Side-chain replacements in a nanobody designed against a YcgL domain

A phenylalanine on a strand, with leucine and tyrosine from one helical stretch and charged and polar residues from another nearby, marks the site considered here. The target is the YcgL domain-containing protein KDG50_06495 from Gammaproteobacteria, and the binder is a nanobody. All structures and binding outcomes here come from computation, not experiment.

Target sequence: MKCWIYRSRPKPGLYVYLAEPEGFGAMPAELRGYVGSLELAMELELSPGRKLAREDIERVRENLADHGFHIQLPPRDDVHDDPTSPA

Starting nanobody: EVQLVESGGGLVQPGGSLRLSCAASGFTFLLYDMSWVRQAPGKGLEWIGRINIVGTINYNPSLKSLVTISRDNSKNTLYLQMNSLRAEDTATYYCAKHIAMLPDGAPPFAGIDYWGQGTTVTVSS

Structure prediction before any mutation:
């Protein structure tokens, strides 16, 4: 499947994957407001076996199929609040 | 610092209703899928359901008729409405944050990174 990857200008490191070019209507209004202005970064074929640098490709493919979009959040280099079990 | 604080638990009669709240802070609530999980005394964890960032809810099929999950992103709050409560619904109810946007078919506990302390519900006459 093909996707369109957009970069958020106000949120560095945040990317939005769309199942359709300029398909921003797939996103909830609150999320669209949060990510702000988006610029096309690339078009990409998500074939089986392709690897993404920071995302699980199968999760991306499933989100695009289910919702028409996928959100890639900025990386976290120092995570001190990562719980391993319920409180 | 991520915090999840459940409230609204207490004693309720069989057949009654109860609404639980989970106040979230320390992260951008609208970006994350959220779950409710419960644990009856002496039992394992039972997943109740997950609400995703688009508002789609996936319920445990055995509980679907008893519960409704909702979220209010403007208040950073997750809700659990429970109706027609029975003695077996006595449990500690936990709010849980998922690490990311999950597909609808993701396993119930996939990607949970934070848990609340829980709120206790006792269903007794």
């Amino acid at each position: 499947m093909k996707c369109w990857i957009y970069r958020s200008r106000p949120k560095p490191g945040l990317y939005v994957y769309l199942a359709e070019p300029e398909g921003f209507g797939a996103m909830p209004a609150e999320l669209r407001g949060y990510v702000g202005s988006l610029e096309l970064a690339m078009e990409l074929e998500l074939s089986p076996g392709r690897k993404l640098a920071r995302e699980d490709i199968e999760r991306v493919r499933e989100n695009l199929a289910d919702h028409g979009f996928h959100i890639q959040l900025p990386p976290r280099d120092d995570v001190h609040d990562d719980p391993t079990s319920p409180a | 610092e991520v915090q999840l604080v459940e409230s609204g638990g207490g004693l309720v009669q069989p057949g009654g209703s109860l609404r639980l709240s989970c106040a979230a802070s320390g992260f951008t609530f609208l970006l994350y899928d959220m779950s409710w999980v419960r644990q009856a005394p002496g039992k394992g964890l039972e997943w109740i359901g997950r609400i995703n960032i688009v508002g789609t809810i996936n319920y445990n099929p055995s509980l679907k008729s008893l519960v409704t999950i909702s979220r209010d992103n403007s208040k950073n709050t997750l809700y659990l409405q429970m109706n027609s409560l029975r003695a077996e619904d006595t449990a500690t109810y936990y709010c849980a944050k998922h690490i990311a946007m999950l597909p609808d078919g993701a396993p119930p506990f996939a990607g949970i990174d934070y848990w609340g302390q829980g709120t206790t519900v006792t269903v007794s006459s």

Numbering runs sequentially along each chain, not by an antibody scheme. Each step modifies the current lead, initially the starting nanobody, and is compared with it.

Step 1 is L30K/M101Y/Y114F. Binder Leu30, in CDR1, rests on target Leu31 and Tyr34. In CDR3, Met101 touches target Asn63, His67, Phe69 and His70, with a backbone hydrogen bond to Asn63, while Tyr114 has no steady partner. Predicted binding is far weaker. The variant cannot be placed reliably, so contacts do not identify the responsible replacement.

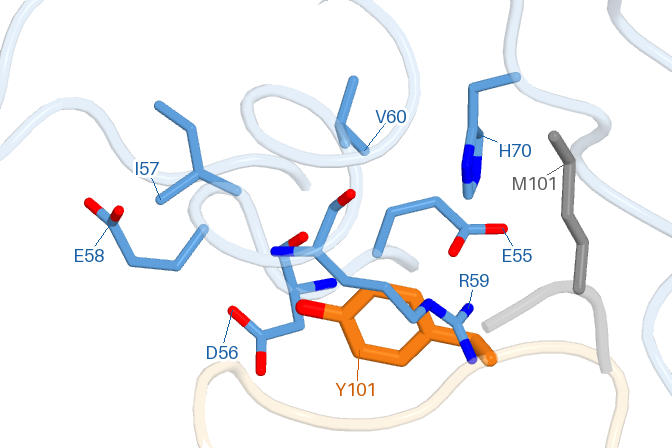
M101Y is overlaid on the earlier pose near target Arg59 and His70, with the old side chain gray, the new orange and target residues blue. Here and below, any dashes link polar atoms that lie close in one sampled model; the description keeps to bonds found in a majority of the models.

Step 2, I53Y, changes a CDR2 isoleucine lying against target Phe69. By the model, the variant is much less likely to bind. No dependable pose emerges, perhaps because the ring is too bulky for this space.

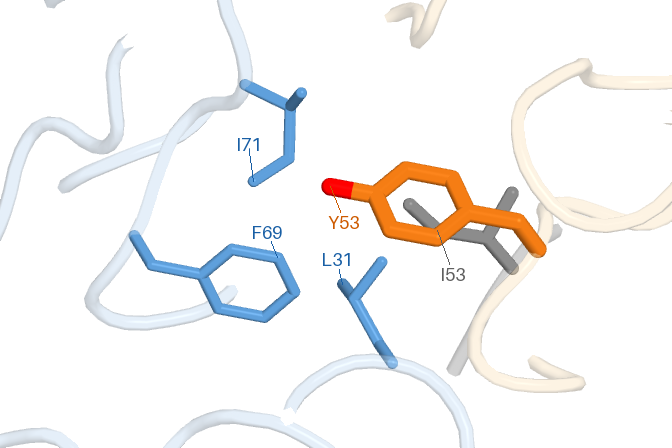
I53Y is shown with target Leu31, Phe69 and Ile71.

Step 3 makes V54T next door, where valine contacts target Pro28 and Phe69. Computed binding goes up, and this becomes the current lead. Threonine keeps Phe69 and trades Pro28 for target His67, a polar neighbor that plausibly suits its hydroxyl.

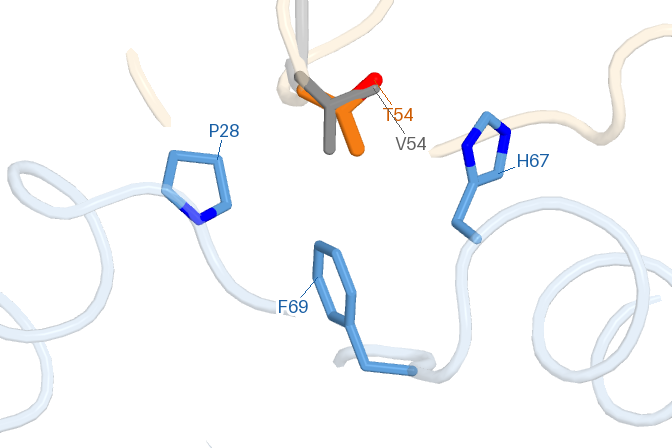
V54T appears beside target Pro28, His67 and Phe69.

In step 4, L30F/L31Y replaces two CDR1 leucines that share target Tyr34, the first also touching target Leu31 and the second target Leu73. Predicted affinity is much lower. The model finds no convincing placement; two added rings may overcrowd this hydrophobic patch.

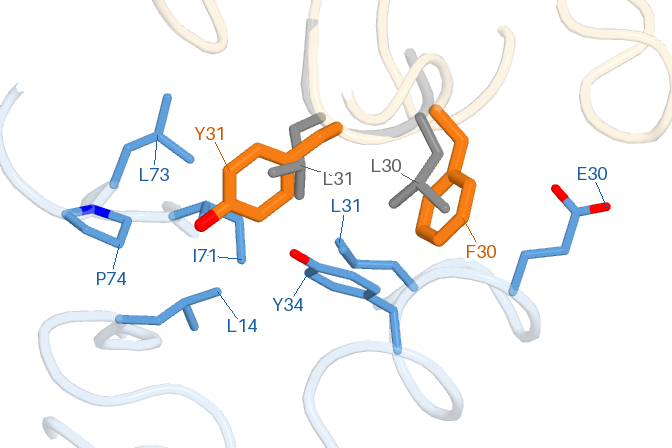
L30F/L31Y is drawn among target Leu31, Tyr34, Ile71 and Leu73.

Step 5 combines T54A/T56S/I99K. Binder Thr54 sits against target His67 and Phe69, Thr56 grazes that histidine, and CDR3 Ile99 grazes target Arg59. The set is predicted to be helpful and is carried forward. Ala54 and Ser56 keep their predecessors' partners, while Lys99 brushes target Leu73. Binder Ile53 gains target Ile71, and Met101 exchanges that residue for target His70. Smaller CDR2 side chains may let the loops settle, but no replacement is isolated.

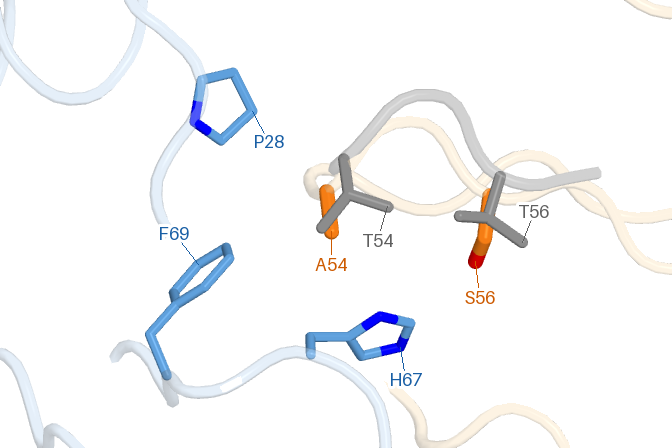
T54A/T56S is shown near target Pro28, His67 and Phe69.

Step 6, L31Y/Y32L, swaps two CDR1 residues that contact target Leu73, the leucine also meeting target Tyr34. Computed binding drops sharply, leaving no trustworthy pose. L31Y is shared with step 4, which casts suspicion on it without proving it harmful alone.

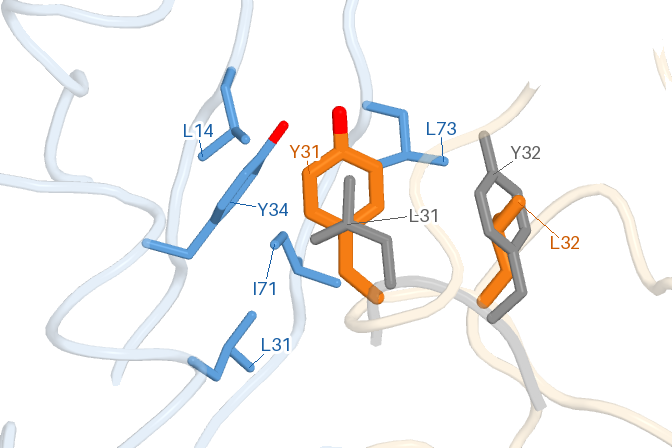
L31Y/Y32L appears with target Tyr34, Ile71 and Leu73.

Step 7 is T28V/M101F/Y114F. CDR1 Thr28 leans on target Tyr34, binder Met101 spans target Asn63, His67, Phe69 and His70, and binder Tyr114 lacks a steady contact. Predicted binding is about the same, so the current lead stays. Val28 and Phe101 reproduce the old contacts, Phe114 remains unengaged, and binder Asn52 gains a hydrogen bond to target His67. Phenylalanine can apparently stand in for methionine in this setting.

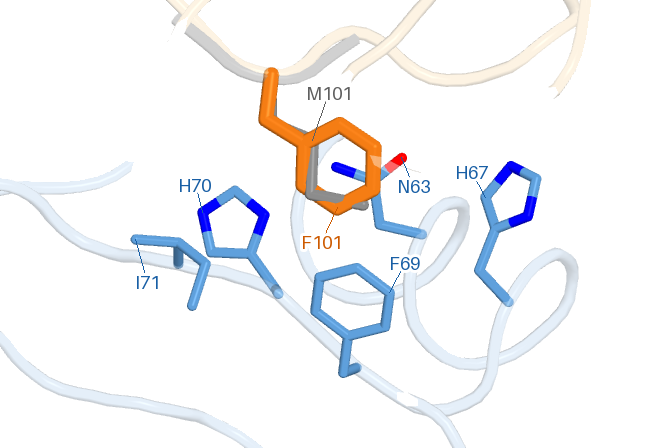
M101F is drawn with target Asn63, His67, Phe69 and His70.

Step 8 introduces P103Y at a CDR3 proline touching target Glu62. Predicted affinity is lower. Tyrosine reaches target Arg59 as well as Glu62, but binder Met101 loses target His67 and its backbone hydrogen bond to Asn63, and binder Asp104 loses its backbone bond to target Asp66. Accommodating the ring seems to disturb its neighbors.

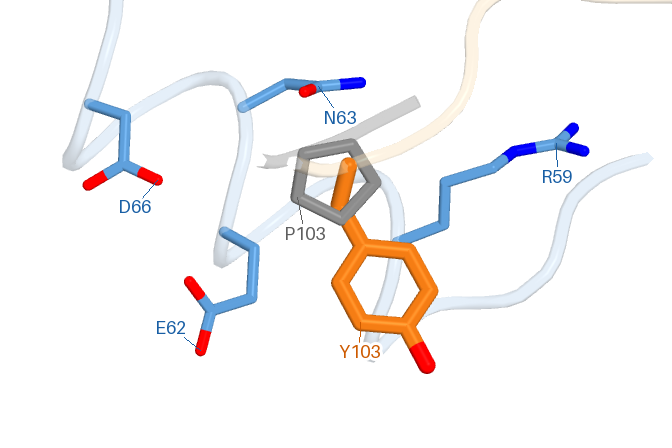
P103Y is shown beside target Arg59, Glu62, Asn63 and Asp66.

Step 9, I53T, alters the isoleucine now lying on target Phe69 and Ile71. The replacement is predicted to be very harmful. Threonine only skims target Pro28 and Phe69, and a new hydrogen bond from binder Asn52 to target His67 does not compensate. Hydrophobic packing appears to matter here.

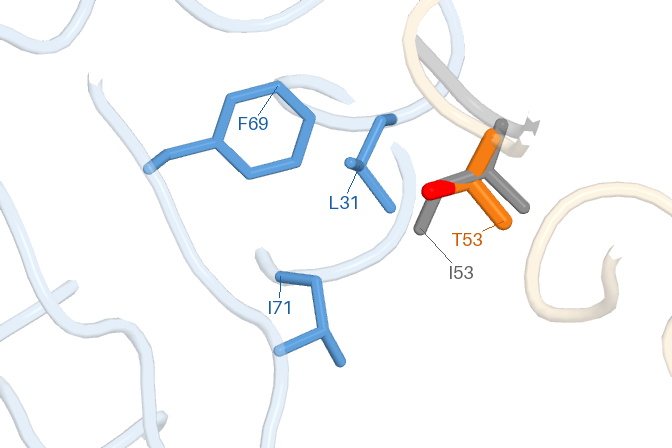
I53T appears with target Leu31, Phe69 and Ile71.

Step 10, I53V/P103N, changes that same isoleucine and the proline on target Glu62. The variant is more likely to bind, by the model, and becomes the current lead. Val53 retains target Phe69 and Ile71, while Asn103 contacts target Arg59 and hydrogen-bonds to Glu62. Binder Leu31 and Met101 gain target Ile71, and the backbone bond to target Asn63 passes from binder Met101 to Leu102. Met101 loses target His67, and binder Asp104 its backbone bond to target Asp66. A compact amide plausibly suits the charged helix, though either replacement could account for the gain.

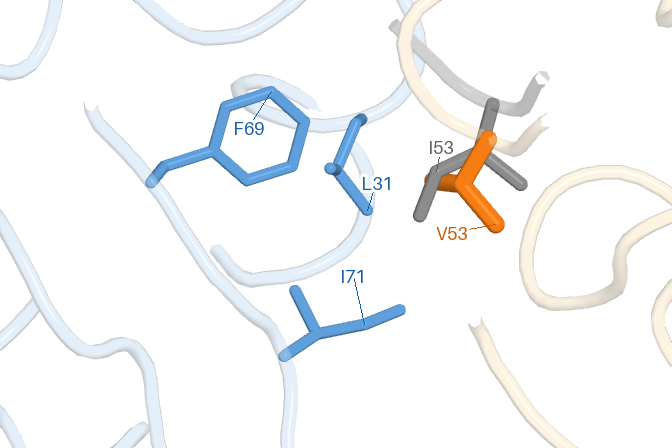
I53V is drawn against target Leu31, Phe69 and Ile71.

Step 11 applies T28I/S56L, where the threonine contacts target Tyr34 and the serine just reaches target His67. Computed binding goes down. Ile28 keeps Tyr34 and Leu56 lies more fully on His67, so the contacts do not explain the decline.

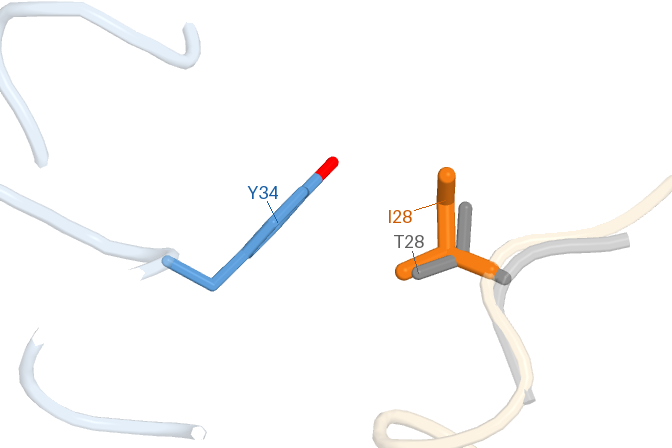
T28I is shown with target Tyr34.

Step 12 is L30V/A54S/D104H. Binder Leu30 touches target Leu31 and Tyr34, Ala54 touches target His67 and Phe69, and Asp104 lies near the likewise negative target Asp66. Predicted binding is stronger, and all three replacements are kept. Val30 adds target Glu30, although framework Asn73 loses its hydrogen bond to that residue. Ser54 hydrogen-bonds to target His67, and His104 lightly touches target Glu62 and Asp66. Relief of charge repulsion and the serine's bond are both plausible contributors.

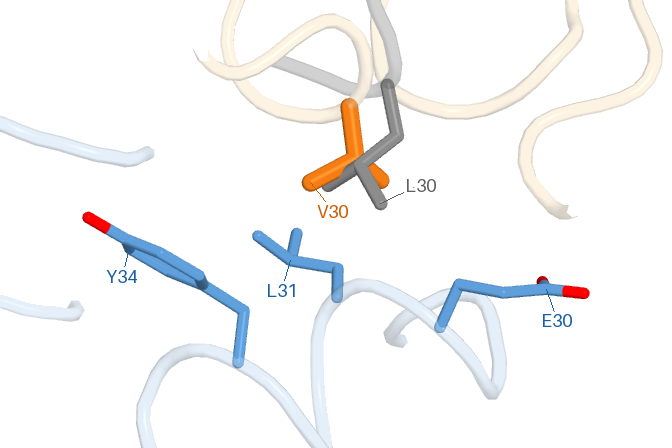
L30V appears beside target Glu30, Leu31 and Tyr34.

Step 13, L31Y/S54A/N103Y, replaces the leucine on target Tyr34 and Leu73, the serine bonded to target His67, and the asparagine bonded to target Glu62. Predicted affinity is far lower. Both hydrogen bonds vanish, while binder Tyr31 spreads over target Leu14, Leu31, Tyr34, Ile71 and Leu73. The lost bonds, crowding by the ring, or both may outweigh this broader contact.

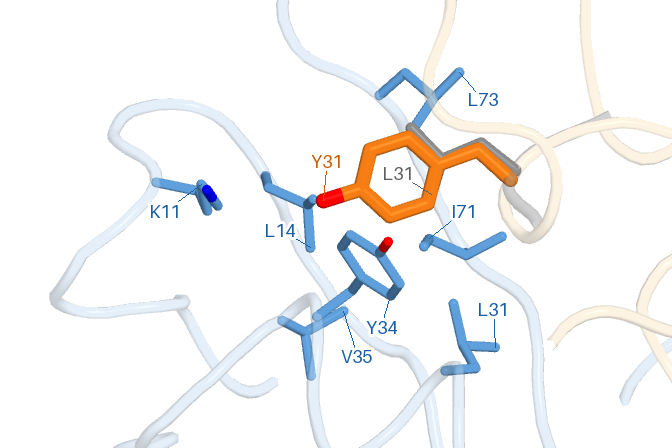
L31Y is drawn among target Leu14, Leu31, Tyr34, Ile71 and Leu73.

Step 14 makes G105Q at a CDR3 glycine that scarcely meets target Glu62. Computed binding is essentially unchanged, and the replacement is not kept. Glutamine rests against Glu62, but this apparently peripheral contact adds little.

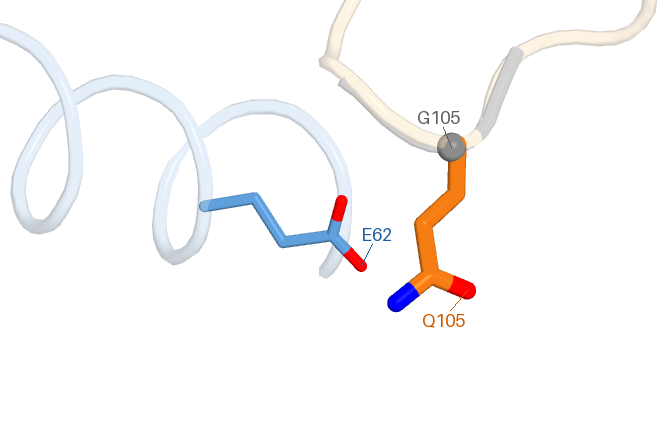
G105Q is shown with target Glu62.

In step 15, M101W replaces the methionine contacting target Asn63, Phe69, His70 and Ile71. The model makes binding much less likely. It offers no reliable pose, suggesting that the double ring exceeds the available room.

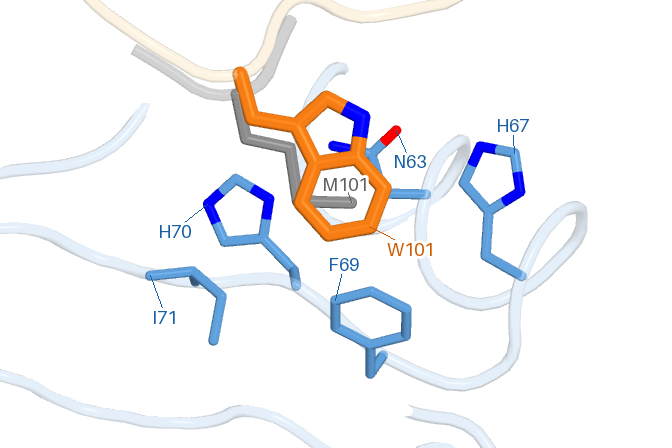
M101W is overlaid on the earlier pose beside target Asn63, Phe69, His70 and Ile71.

Step 16 combines Y32H/K99Q/G105L. Binder Tyr32 rests on target Leu73, which Lys99 grazes, and binder Gly105 grazes target Glu62. Together they are predicted to be very harmful. His32 now only brushes Leu73, Gln99 skims target Leu73 and Arg76, and Leu105 remains marginal, although binder His104 gains a hydrogen bond to target Asp66. Reduced cover of Leu73 is a reasonable, unisolated explanation.

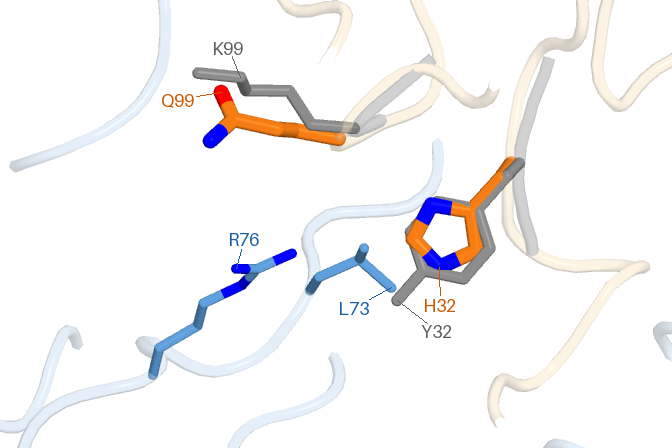
Y32H/K99Q appears with target Leu73 and Arg76.

Step 17 is M101F/L102G/F109L, all in CDR3. Met101 lies on target Asn63, Phe69, His70 and Ile71, binder Leu102 lightly meets target Arg59 and Asn63, and binder Phe109 has no steady partner. Computed binding falls steeply. The pose shifts, with Phe101 making backbone hydrogen bonds to target Arg59 and Asn63. Binder Asn103 loses target Arg59 and Glu62, which binder His104 takes up. Because step 7 tolerates Phe101, the other replacements may be removing support for the loop, though the surrounding sequence also differs.

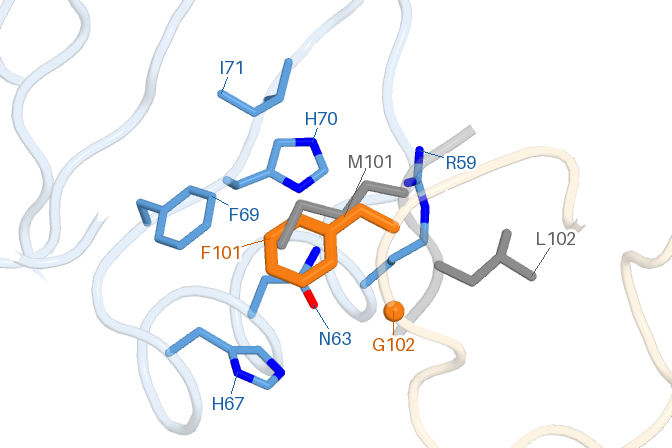
M101F/L102G is drawn with target Arg59, Asn63, Phe69 and His70.

The best design is that of step 12, which carries L30V/I53V/V54S/T56S/I99K/P103N/D104H. Its interface is modelled with confidence, and its predicted binding is far stronger than that of the starting nanobody.

Final nanobody: EVQLVESGGGLVQPGGSLRLSCAASGFTFVLYDMSWVRQAPGKGLEWIGRINVSGSINYNPSLKSLVTISRDNSKNTLYLQMNSLRAEDTATYYCAKHKAMLNHGAPPFAGIDYWGQGTTVTVSS

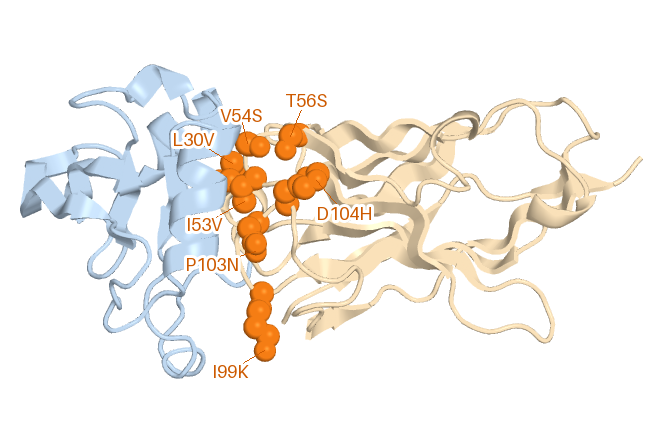
The whole final complex shows the target in pale blue, the binder in pale orange and side chains differing from the start as orange spheres.

The predictions favor modestly sized hydrophobic side chains against the target's nonpolar surface: binder Val30 and Leu31 on target Tyr34, Val53 on target Phe69, and Met101 along the target strand from Phe69 to Ile71, with binder Tyr32 covering target Leu73. Toward the polar helix, they favor small hydrogen-bonding residues, Ser54 for target His67 and Asn103 for target Glu62, and no negative charge at binder position 104 near target Asp66, although these preferences rest mostly on combined replacements.

Single replacements argue against tyrosine or threonine at binder position 53, tryptophan at 101 and tyrosine at 103. Tyrosine at binder position 31 is never tested alone, but every variant carrying it has much weaker predicted binding.